# How a Helical Minibinder Meets an Entamoeba SKP1 Protein

## The two sequences and the site

The target is a putative S-phase kinase-associated protein 1A (SKP1) from Entamoeba: MAAQNVIIESCDKTTFTVTEACANQSVLVQSLMKERSSADEPIPITNVSKEIMEQIIRWMNYHNEHPHMYNEKPEDRCRISSIQPWDVQFCEELEKDVLFQVFRGAIFMQIPMLIESCARCIAKHLVGKLPAEMREYLNEQDEYTPEELEELKKKFAH

The binder is a 67-residue minibinder, and its starting sequence is: DHEDVIIIFIRILARNMGVDPEEIIEKLEGKTAKEMVEILKSMDFSPDTEWLLPILIAIIEIVYENQ

In silico complex, binder last:
């Protein structure tokens, strides 16, 4: 069976072979495939490690095999209840540091549905946390006072 | 308390953009969740801040999912 293959190379020089259909889920890889001189030329992804690429490719393979599960109209993108259980589990089983690295890798590789799934998982960890806990989860510096926060809340809520 | 998460995240976003949080809040004030998402997607974000946008959009969707 002669499937068209794409070789993707993580920043530590590990190679991964996927089908062209699988690789097309990444806008970056799709674009770089057009610039190759041959199908044997690896496409380097310079800021994604082997371990993170394994997770991204696991995600890409699943959705290549189940494409109709994401055949949603644009208006349905704002419905969290319509998100597939597999995507929820994929993101929730990742440790925080791995989740953030997959998220950043998805942004770099321009994989829209993976970006959205990761972002929703991160957002679920933030909703309901105290402000200090949110900043810690995001590794952000403490820069505001409770008084400043209350003033902004008044403006947002009318 | 649900609005707390949105306001805190807008403040983080504004700091990373170098703007006053009120500039972002003013654009989103009084909008539906769908309208807020559309406004946010139309804003011009730098590479340093673009990663925060999908998270803010997801927060809004979670917060308003039961409304």
């Amino acid at each position: 069976m002669a499937a068209q293959n794409v070789i993707i190379e993580s920043c530590d020089k590990t190679t991964f072979t996927v089908t062209e259909a699988c690789a097309n889920q990444s806008v970056l890889v799709q674009s770089l495939m057009k610039e190759r001189s041959s199908a044997d030329e690896p496409i380097p992804i310079t800021n994604v490690s082997k371990e993170i690429m394994e997770q991204i490719i696991r995600w890409m393979n699943y959705h290549n095999e189940h494409p109709h599960m994401y055949n949603e109209k644009p208006e349905d993108r704002c419905r969290i209840s319509s998100i597939q259980p597999w995507d929820v589990q994929f993101c929730e089983e990742l440790e925080k540091d791995v989740l953030f690295q997959v998220f950043r890798g998805a942004i770099f590789m321009q994989i829209p549905m993976l970006i959205e799934s990761c972002a929703r998982c991160i957002a679920k960890h933030l909703v309901g946390k105290l402000p200090a806990e949110m900043r810690e989860y995001l590794n952000e510096q403490d820069e505001y006072t409770p008084e400043e926060l209350e003033e902004l809340k008044k403006k947002f809520a009318h | 308390d649900h609005e707390d998460v949105i306001i805190i995240f807008i403040r983080i976003l504004a700091r990373n953009m170098g703007v006053d949080p009120e500039e972002i809040i003013e654009k989103l004030e009084g909008k539906t969740a769908k309208e807020m998402v559309e406004i946010l997607k139309s804003m011009d974000f730098s590479p340093d801040t673009e990663w925060l946008l999908p998270i803010l959009i997801a927060i809004i969707e979670i917060v308003y999912e039961n409304q």

SKP1 proteins are best known as adaptors in ubiquitin ligase complexes. Every structure and every shift in binding described here is a computer model's prediction, and none of it was observed in an experiment.

In the starting model, helix 1 of the binder lay in a largely greasy groove. Its I7, I8 and F9 met the target's L126, P131, M134, L138, L149, L152 and F156, while D4 formed a salt bridge with the target's K153 and R15 formed one with its E140. From helix 2, E22 paired with the target's K155 and I25 rested on L152 and F156. Helix 4 covered a second surface: W51, P54 and I55 met the target's F103, and A58, I59 and I62 ran along its A119, A123 and V127.

In each round, changes were made to the parent sequence, meaning the best design so far. They were carried forward only when the result replaced that parent.

## The helix 4 ridge and the charged edges

Round 1 combined L28R in helix 2 with I59V in helix 4. If you make L28R and I59V in this binder, binding to the target is predicted to go down, and by a wide margin. L28 had only grazed the target's F156, and R28 made no lasting contact. V59 still touched the target's A123, as I59 had. The two sites therefore explain little by themselves. The whole modelled binder shifted, however, and V5, F9 and A58 lost contacts with the target's M134, L138 and R120. The parent sequence was kept.

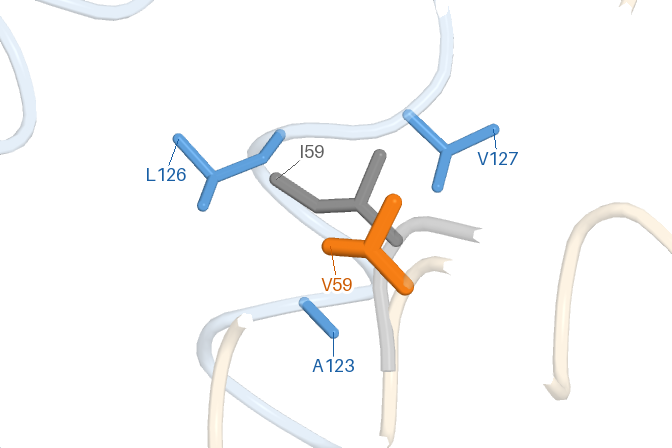
Close-up of I59V, with the old side chain in gray, the new one in orange and the target's A123, L126 and V127 in blue. Here and below, any dashes link polar atoms that lie close in one sampled model; a bond that most other predictions lack is treated as absent in the text.

Round 2 paired R15E in helix 1 with Y64W near the end of helix 4. Flagging R15E and Y64W: probably indistinguishable from the parent sequence in predicted binding. R15 had a salt bridge with the target's E140. E15 faced that same acid with a like charge, but formed a salt bridge with the target's R135 instead. The target offers both charges here, so one pairing may have made up for the other. Y64 had touched F156 only lightly, and W64 did not hold on to it. The parent stayed as it was.

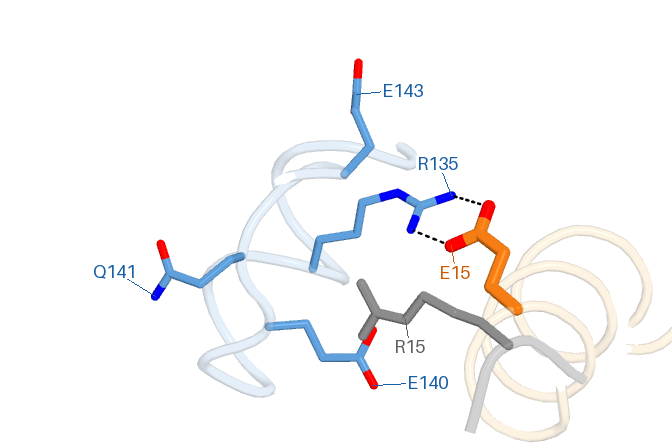
Close-up of R15E, with the target's R135, E140, Q141 and E143.

Round 3 joined N16R in helix 1 to E22K in helix 2. The N16R, E22K mutant should bind the target just as the parent sequence does, according to the model. R16 exchanged a faint contact with the target's E140 for an equally faint one with L138. K22 gave up the salt bridge that E22 had made with the target's K155, as expected when two positive charges meet. That the prediction barely moved suggests this pairing, at the edge of the interface, added little in this setting. Neither change was carried forward.

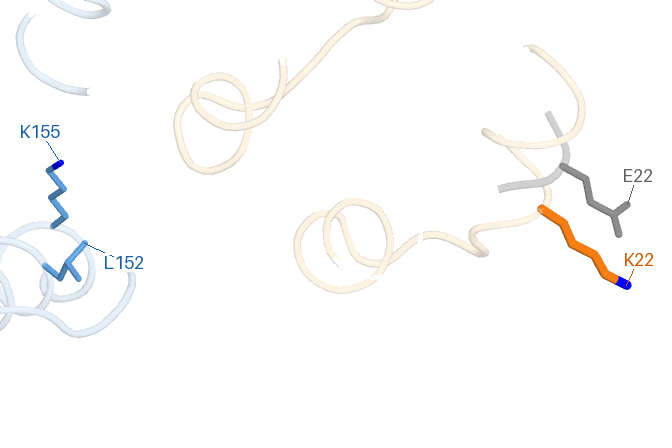
Close-up of E22K, with the target's L152 and K155.

Round 4 brought together I8V in helix 1, M36F in helix 3 and I62R in helix 4. I8V, M36F and I62R together render the binder much less potent at binding the target, by prediction. V8 kept the target's P131 and M134 but lost Y144 and L149. F36 lost its hold on F156. R62 still reached K124 and V127 but no longer A123, and it set a positive charge beside the target's lysine. All three changes cost nonpolar contact, which probably matters in so greasy an interface, though their shares cannot be separated. The parent sequence remained.

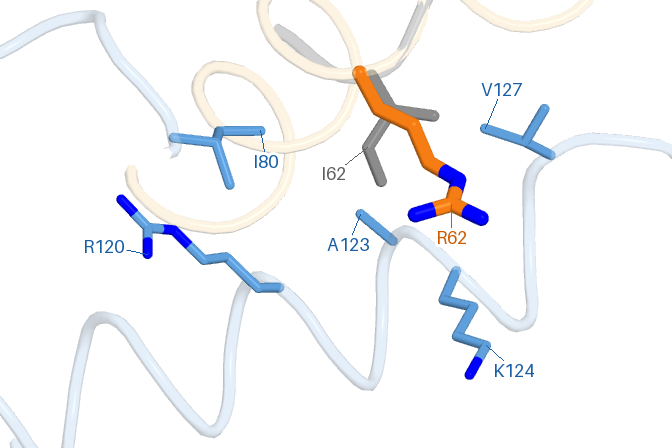
Close-up of I62R, with the target's I80, R120, A123, K124 and V127.

Round 5 changed D4E in helix 1 and both A58D and E61L in helix 4. With D4E, A58D and E61L, the hold of the binder on the target loosens greatly in the prediction. The model did not settle on a trustworthy placement, so the new contacts cannot be read. In the parent, D4 paired with the target's K153, A58 sat against A119 and R120, and E61 lay near the like-charged E116. D4E keeps its charge and E61L removes a repulsion, so the charged, larger D58 is a reasonable suspect, but no more than that. The parent was retained.

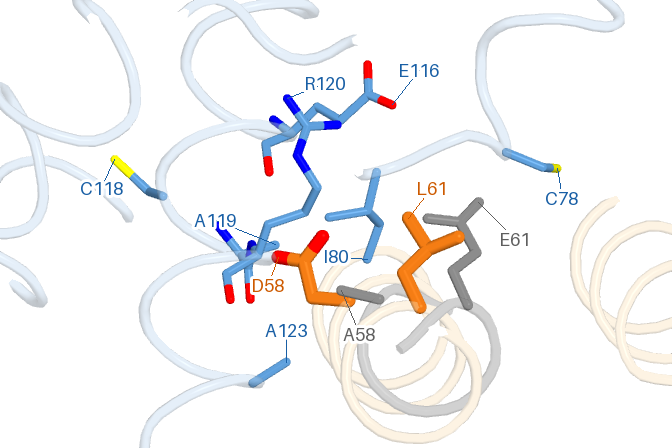
Close-up of A58D and E61L, laid onto the earlier design's pose, with the target's C78, I80, E116, C118, A119, R120 and A123.

Round 6 put I12Y in helix 1 together with I25M in helix 2. Consequence of I12Y and I25M: preserved binding, as far as the model can tell. Y12 kept the target's E140 and added L138, as a larger aromatic side chain can. M25 kept F156 but lost L152 and K155. Gain and loss may simply have cancelled. The parent sequence was unchanged.

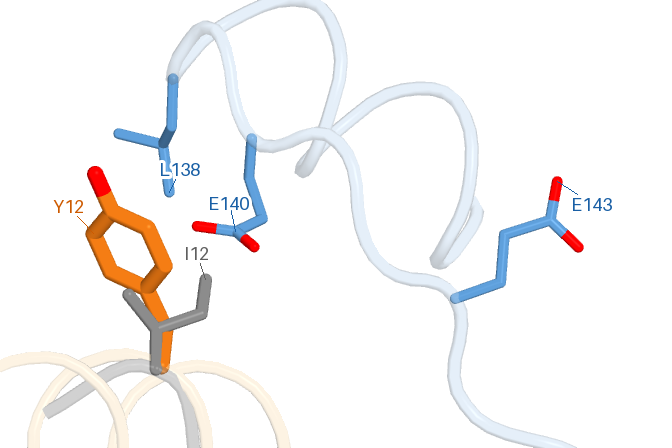
Close-up of I12Y, with the target's L138, E140 and E143.

## The acidic rim and the far end of the groove

Round 7 combined R11A and N16K in helix 1 with E29R in the loop after helix 2. If you make R11A, N16K and E29R in this binder, binding to the target is predicted to go up. A11 still touched the target's Y144 and gained a hydrogen bond to it through the binder's own backbone. N16 had only brushed E140, whereas K16 formed a salt bridge with it, a contact that R16 had not made in round 3. R29 settled against F156. The new pairing of opposite charges probably helped, but the three changes were not tested apart. All three were carried forward in a new parent sequence.

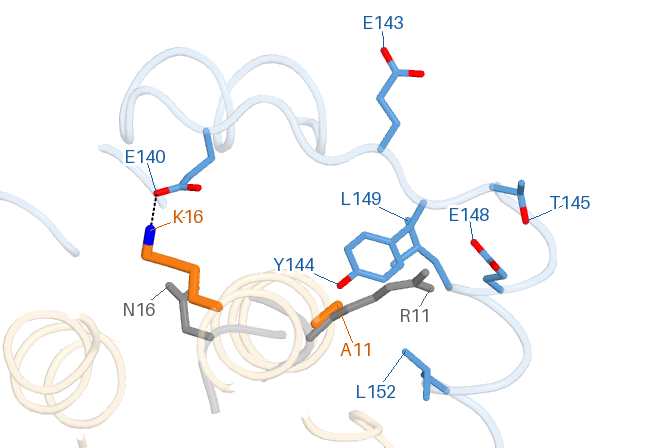
Close-up of R11A and N16K, with the target's E140, E143, Y144, T145, E148, L149 and L152.

Round 8 changed I12L in helix 1, E22W in helix 2 and I62W in helix 4. Flagging I12L, E22W and I62W: probably looser than the parent sequence, in the model's estimate. L12 had only a weak hold on the target's E140. W22 lay across E151, L152 and K155 but could not keep the salt bridge with K155. W62 reached I80 while losing R120 and A123. The bulk of tryptophan seems to have redirected contacts more than it added to them. None of the changes was kept.

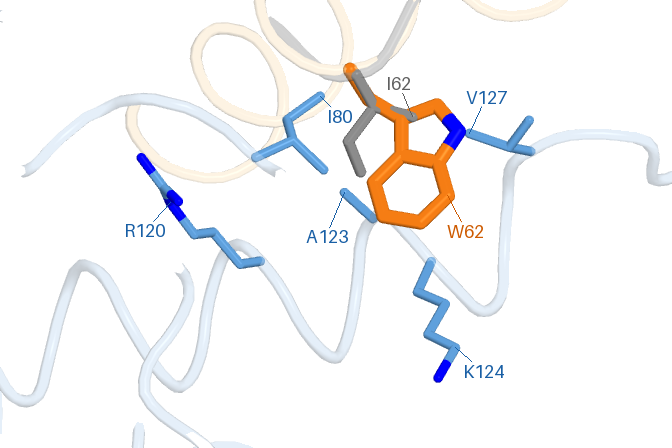
Close-up of I62W, with the target's I80, R120, A123, K124 and V127.

Round 9 paired R29W in the loop with P54V and I59W in helix 4. The R29W, P54V, I59W mutant should bind the target less avidly than the parent sequence, the model predicts. W29 left the target's F156 for H158. V54 kept F103 but lost I115. W59 held A123 and added L126, yet V5 in helix 1 lost L126 and V127. The larger W59 may have crowded that neighbor, though the loss could equally have come from the other changes. The parent sequence stood.

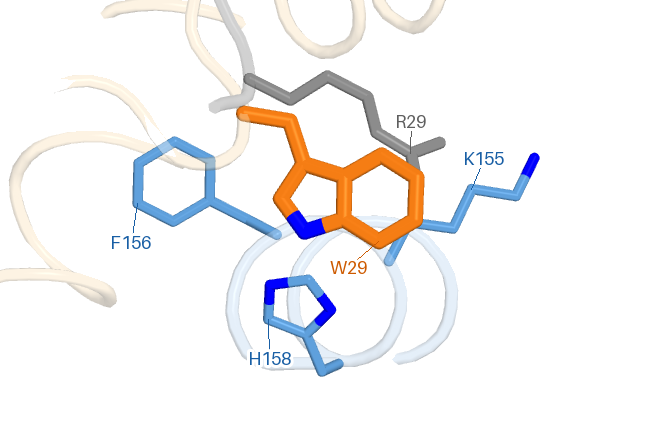
Close-up of R29W, with the target's K155, F156 and H158.

Round 10 changed E22T in helix 2 and I55Y in helix 4. E22T and I55Y render the binder far less potent at binding the target, by prediction. No reliable placement emerged, so only the old contacts can be discussed: E22 with the target's L152-side lysine, K155, and I55 with F103 and I122. Losing the charge at position 22 had been tolerated alongside N16R in round 3, so the larger, more polar Y55 is the likelier problem, but this is unproven. The parent remained.

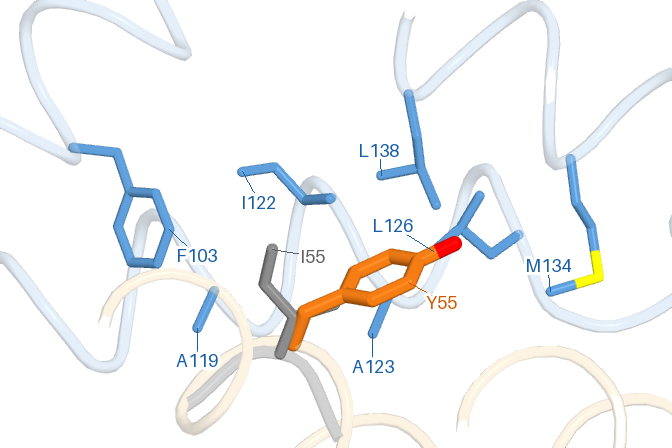
Close-up of I55Y, laid onto the earlier design's pose, with the target's F103, A119, I122, A123, L126, M134 and L138.

Round 11 joined E3Q and K16D in helix 1 to I62V in helix 4. With E3Q, K16D and I62V, the hold of the binder on the target loosens greatly in the prediction. Q3 kept F156 and added K153. D16 lost the contact and the salt bridge that K16 had made with the target's E140, as expected when acid meets acid. V62 kept V127 and gained I80 but lost R120, A123 and K124. The reversed charge at position 16 is a plausible contributor, not an isolated one. Nothing was carried forward.

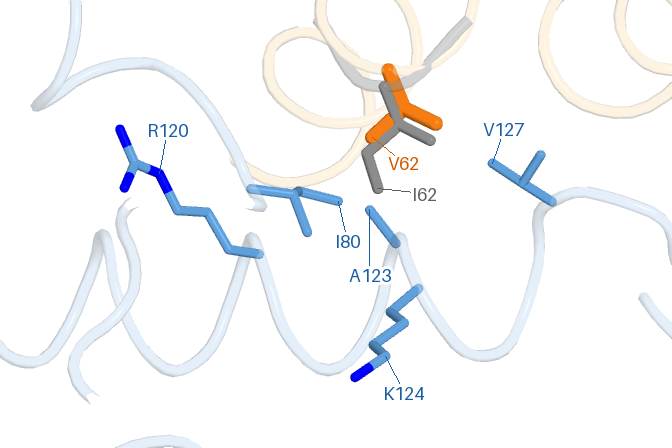
Close-up of I62V, with the target's I80, R120, A123, K124 and V127.

Round 12 made three changes in helix 1: I8V, I12V and K16L. Consequence of I8V, I12V and K16L: weakened binding, on the model's reckoning. V8 kept the target's P131 and M134 but lost L149. V12 still met E140, and so did L16, though without a salt bridge. A smaller side chain in the groove and a missing charge at its rim both fit the result. The parent sequence stayed.

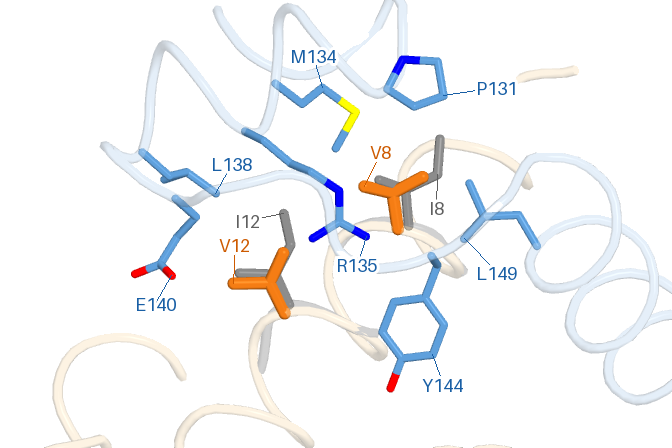
Close-up of I8V and I12V, with the target's P131, M134, R135, L138, E140, Y144 and L149.

## The floor of the groove and the start of helix 4

Round 13 paired F9L in helix 1 with K34R in helix 3. If you make F9L and K34R in this binder, binding to the target is predicted to go up. The contacts do not readily explain why. L9 kept the target's L126 but lost M134 and L138, and neither K34 nor R34 held any target residue. Elsewhere, D1 gained a salt bridge with K153 and I6 reached F156, while V5 lost V127. Both changes were carried forward in a new parent sequence.

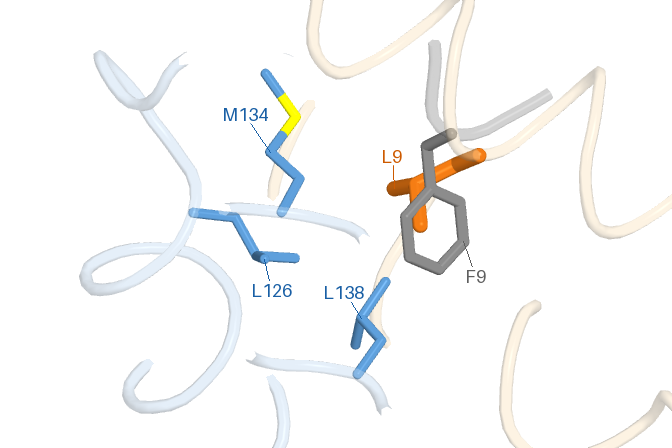
Close-up of F9L, with the target's L126, M134 and L138.

Round 14 changed L9E in helix 1 and M36L in helix 3. Flagging L9E and M36L: probably much looser than the parent sequence, the model suggests. E9 met the target's V127, G128 and M134, and its side chain hydrogen-bonded to the backbone of G128 and K129. Even so, the binder shifted, and the salt bridges from D1 and D4 to K153 were lost. L36 also lost F156. A charge among nonpolar side chains is probably costly, even with new hydrogen bonds. The parent was kept.

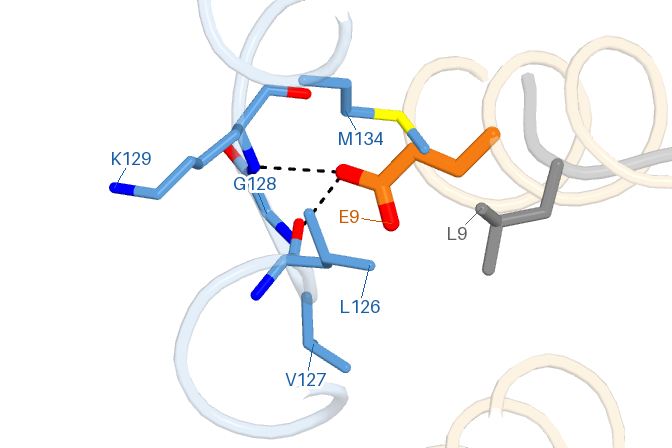
Close-up of L9E, with the old binder laid onto the new pose and the target's L126, V127, G128, K129 and M134.

Round 15 combined L28Y in helix 2 with R34D in helix 3. The L28Y, R34D mutant should bind the target less avidly than the parent sequence, by prediction. Y28 grazed the target's F156 just as L28 had, and position 34 again touched nothing. The loss is visible only at a distance, where D1 lost its salt bridge with K153 and R29 its contact with F156. The contacts do not show how the changes caused this. The parent sequence was unchanged.

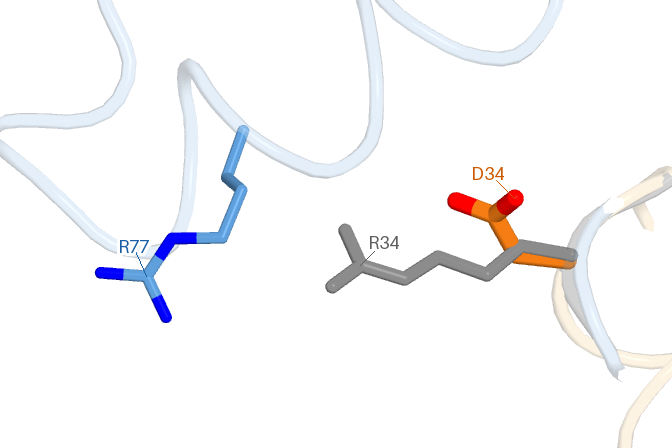
Close-up of R34D, with the target's R77.

Round 16 brought together D1S at the binder's first residue, E22K in helix 2 and W51P near the start of helix 4. D1S, E22K and W51P render the binder less potent at binding the target, in the model's view. S1 only skimmed the target's K153, and K22 touched K155 without a salt bridge. P51 kept F103 but lost R104, L138 and E140. Removing two acids that faced target lysines probably hurt, though W51P was changed at the same time. The parent stayed.

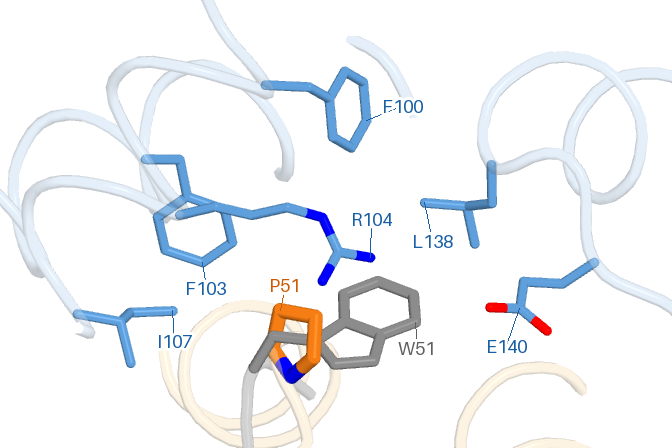
Close-up of W51P, with the target's F100, F103, R104, I107, L138 and E140.

Round 17 paired I8K in helix 1 with P54T in helix 4. With I8K and P54T, the hold of the binder on the target loosens greatly in the prediction. K8 formed a salt bridge with the target's D142 and a hydrogen bond with N139, but gave up P131, M134 and L149. T54 kept F103 and lost I115. The new polar contacts apparently did not repay the lost greasy ones. The parent sequence remained.

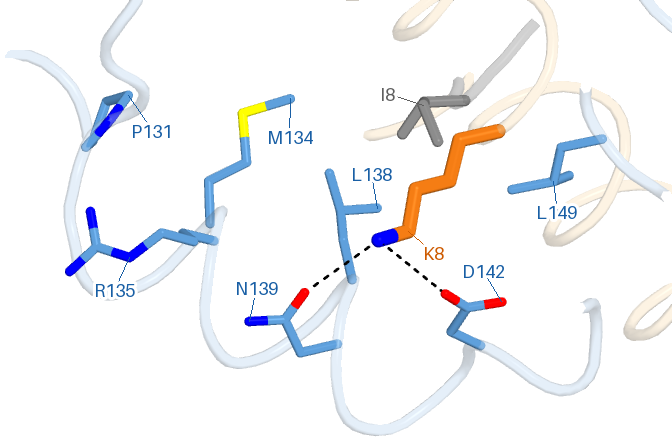
Close-up of I8K, with the target's P131, M134, R135, L138, N139, D142 and L149.

Round 18 made two changes in helix 4, W51P and P54H. Consequence of W51P and P54H: preserved binding, as the model sees it. P51 lost the target's R104, L138 and E140 but kept F103 and gained I107. H54 kept F103 and I115 and also reached I107. The added contacts may have offset the lost ones, which suggests that W51P need not have been the main cause of the drop in round 16. The parent sequence was retained.

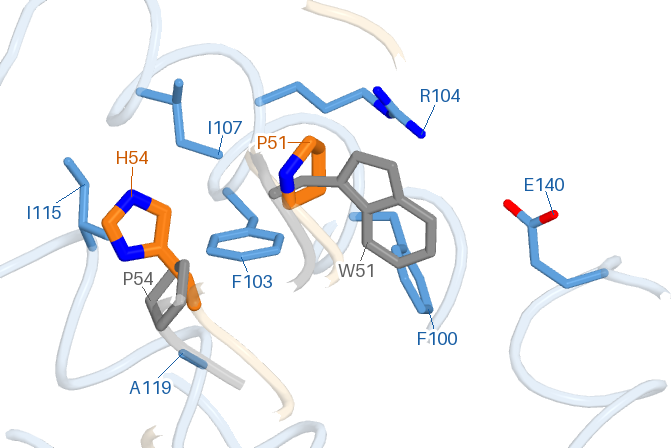
Close-up of W51P and P54H, with the target's F100, F103, R104, I107, I115, A119 and E140.

## The whole interface

The best design overall was therefore the parent set in round 13, which carries F9L, R11A, N16K, E29R and K34R and is predicted to bind better than the starting design: DHEDVIIILIAILARKMGVDPEEIIEKLRGKTAREMVEILKSMDFSPDTEWLLPILIAIIEIVYENQ

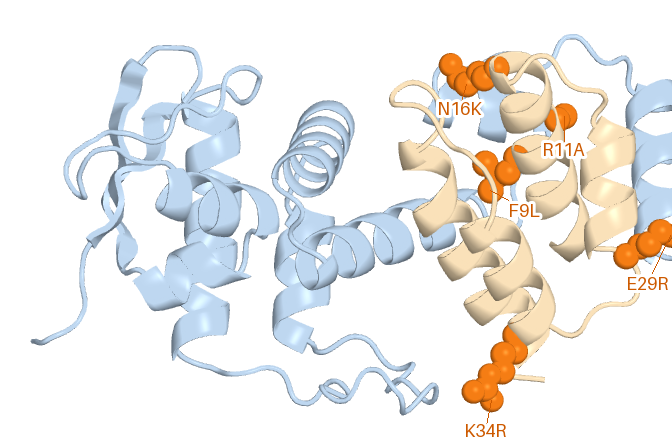
The whole final complex, with the target in pale blue, the binder in pale orange and the side chains that differ from the start as orange spheres.

## What this target wants from a binder

The predictions favor a greasy helix 1 in the groove. I8 is the clearest case: valine and lysine there each came with predicted losses, always alongside other changes. Position 9 favors a nonpolar side chain, with leucine in the best design and glutamate in a much weaker one. M36, which rests on the target's F156, is best left alone, since both replacements lost that contact.

Around the groove, charge should complement the target. Acids at D1 and D4 suit K153, and a lysine at position 16 suits E140, where aspartate and leucine both accompanied losses. E22 pairs with K155, but its value is less certain, because E22K was tolerated once and not a second time. Position 15 accepted either charge in the one comparison made.

On helix 4, the predictions favor keeping I55, A58, I59 and I62, since every round that altered them fell, though never through a single change. P54 seems to matter through I115: valine and threonine lost that contact in weaker designs, while histidine kept it and held level. W51 looks more replaceable than its many contacts imply.

What to avoid, then, is charge buried in the groove, like charges facing the target's lysines or E140, and bulky replacements along helix 4. L28 and position 34 call for caution too, because changes there accompanied losses that their own contacts do not explain.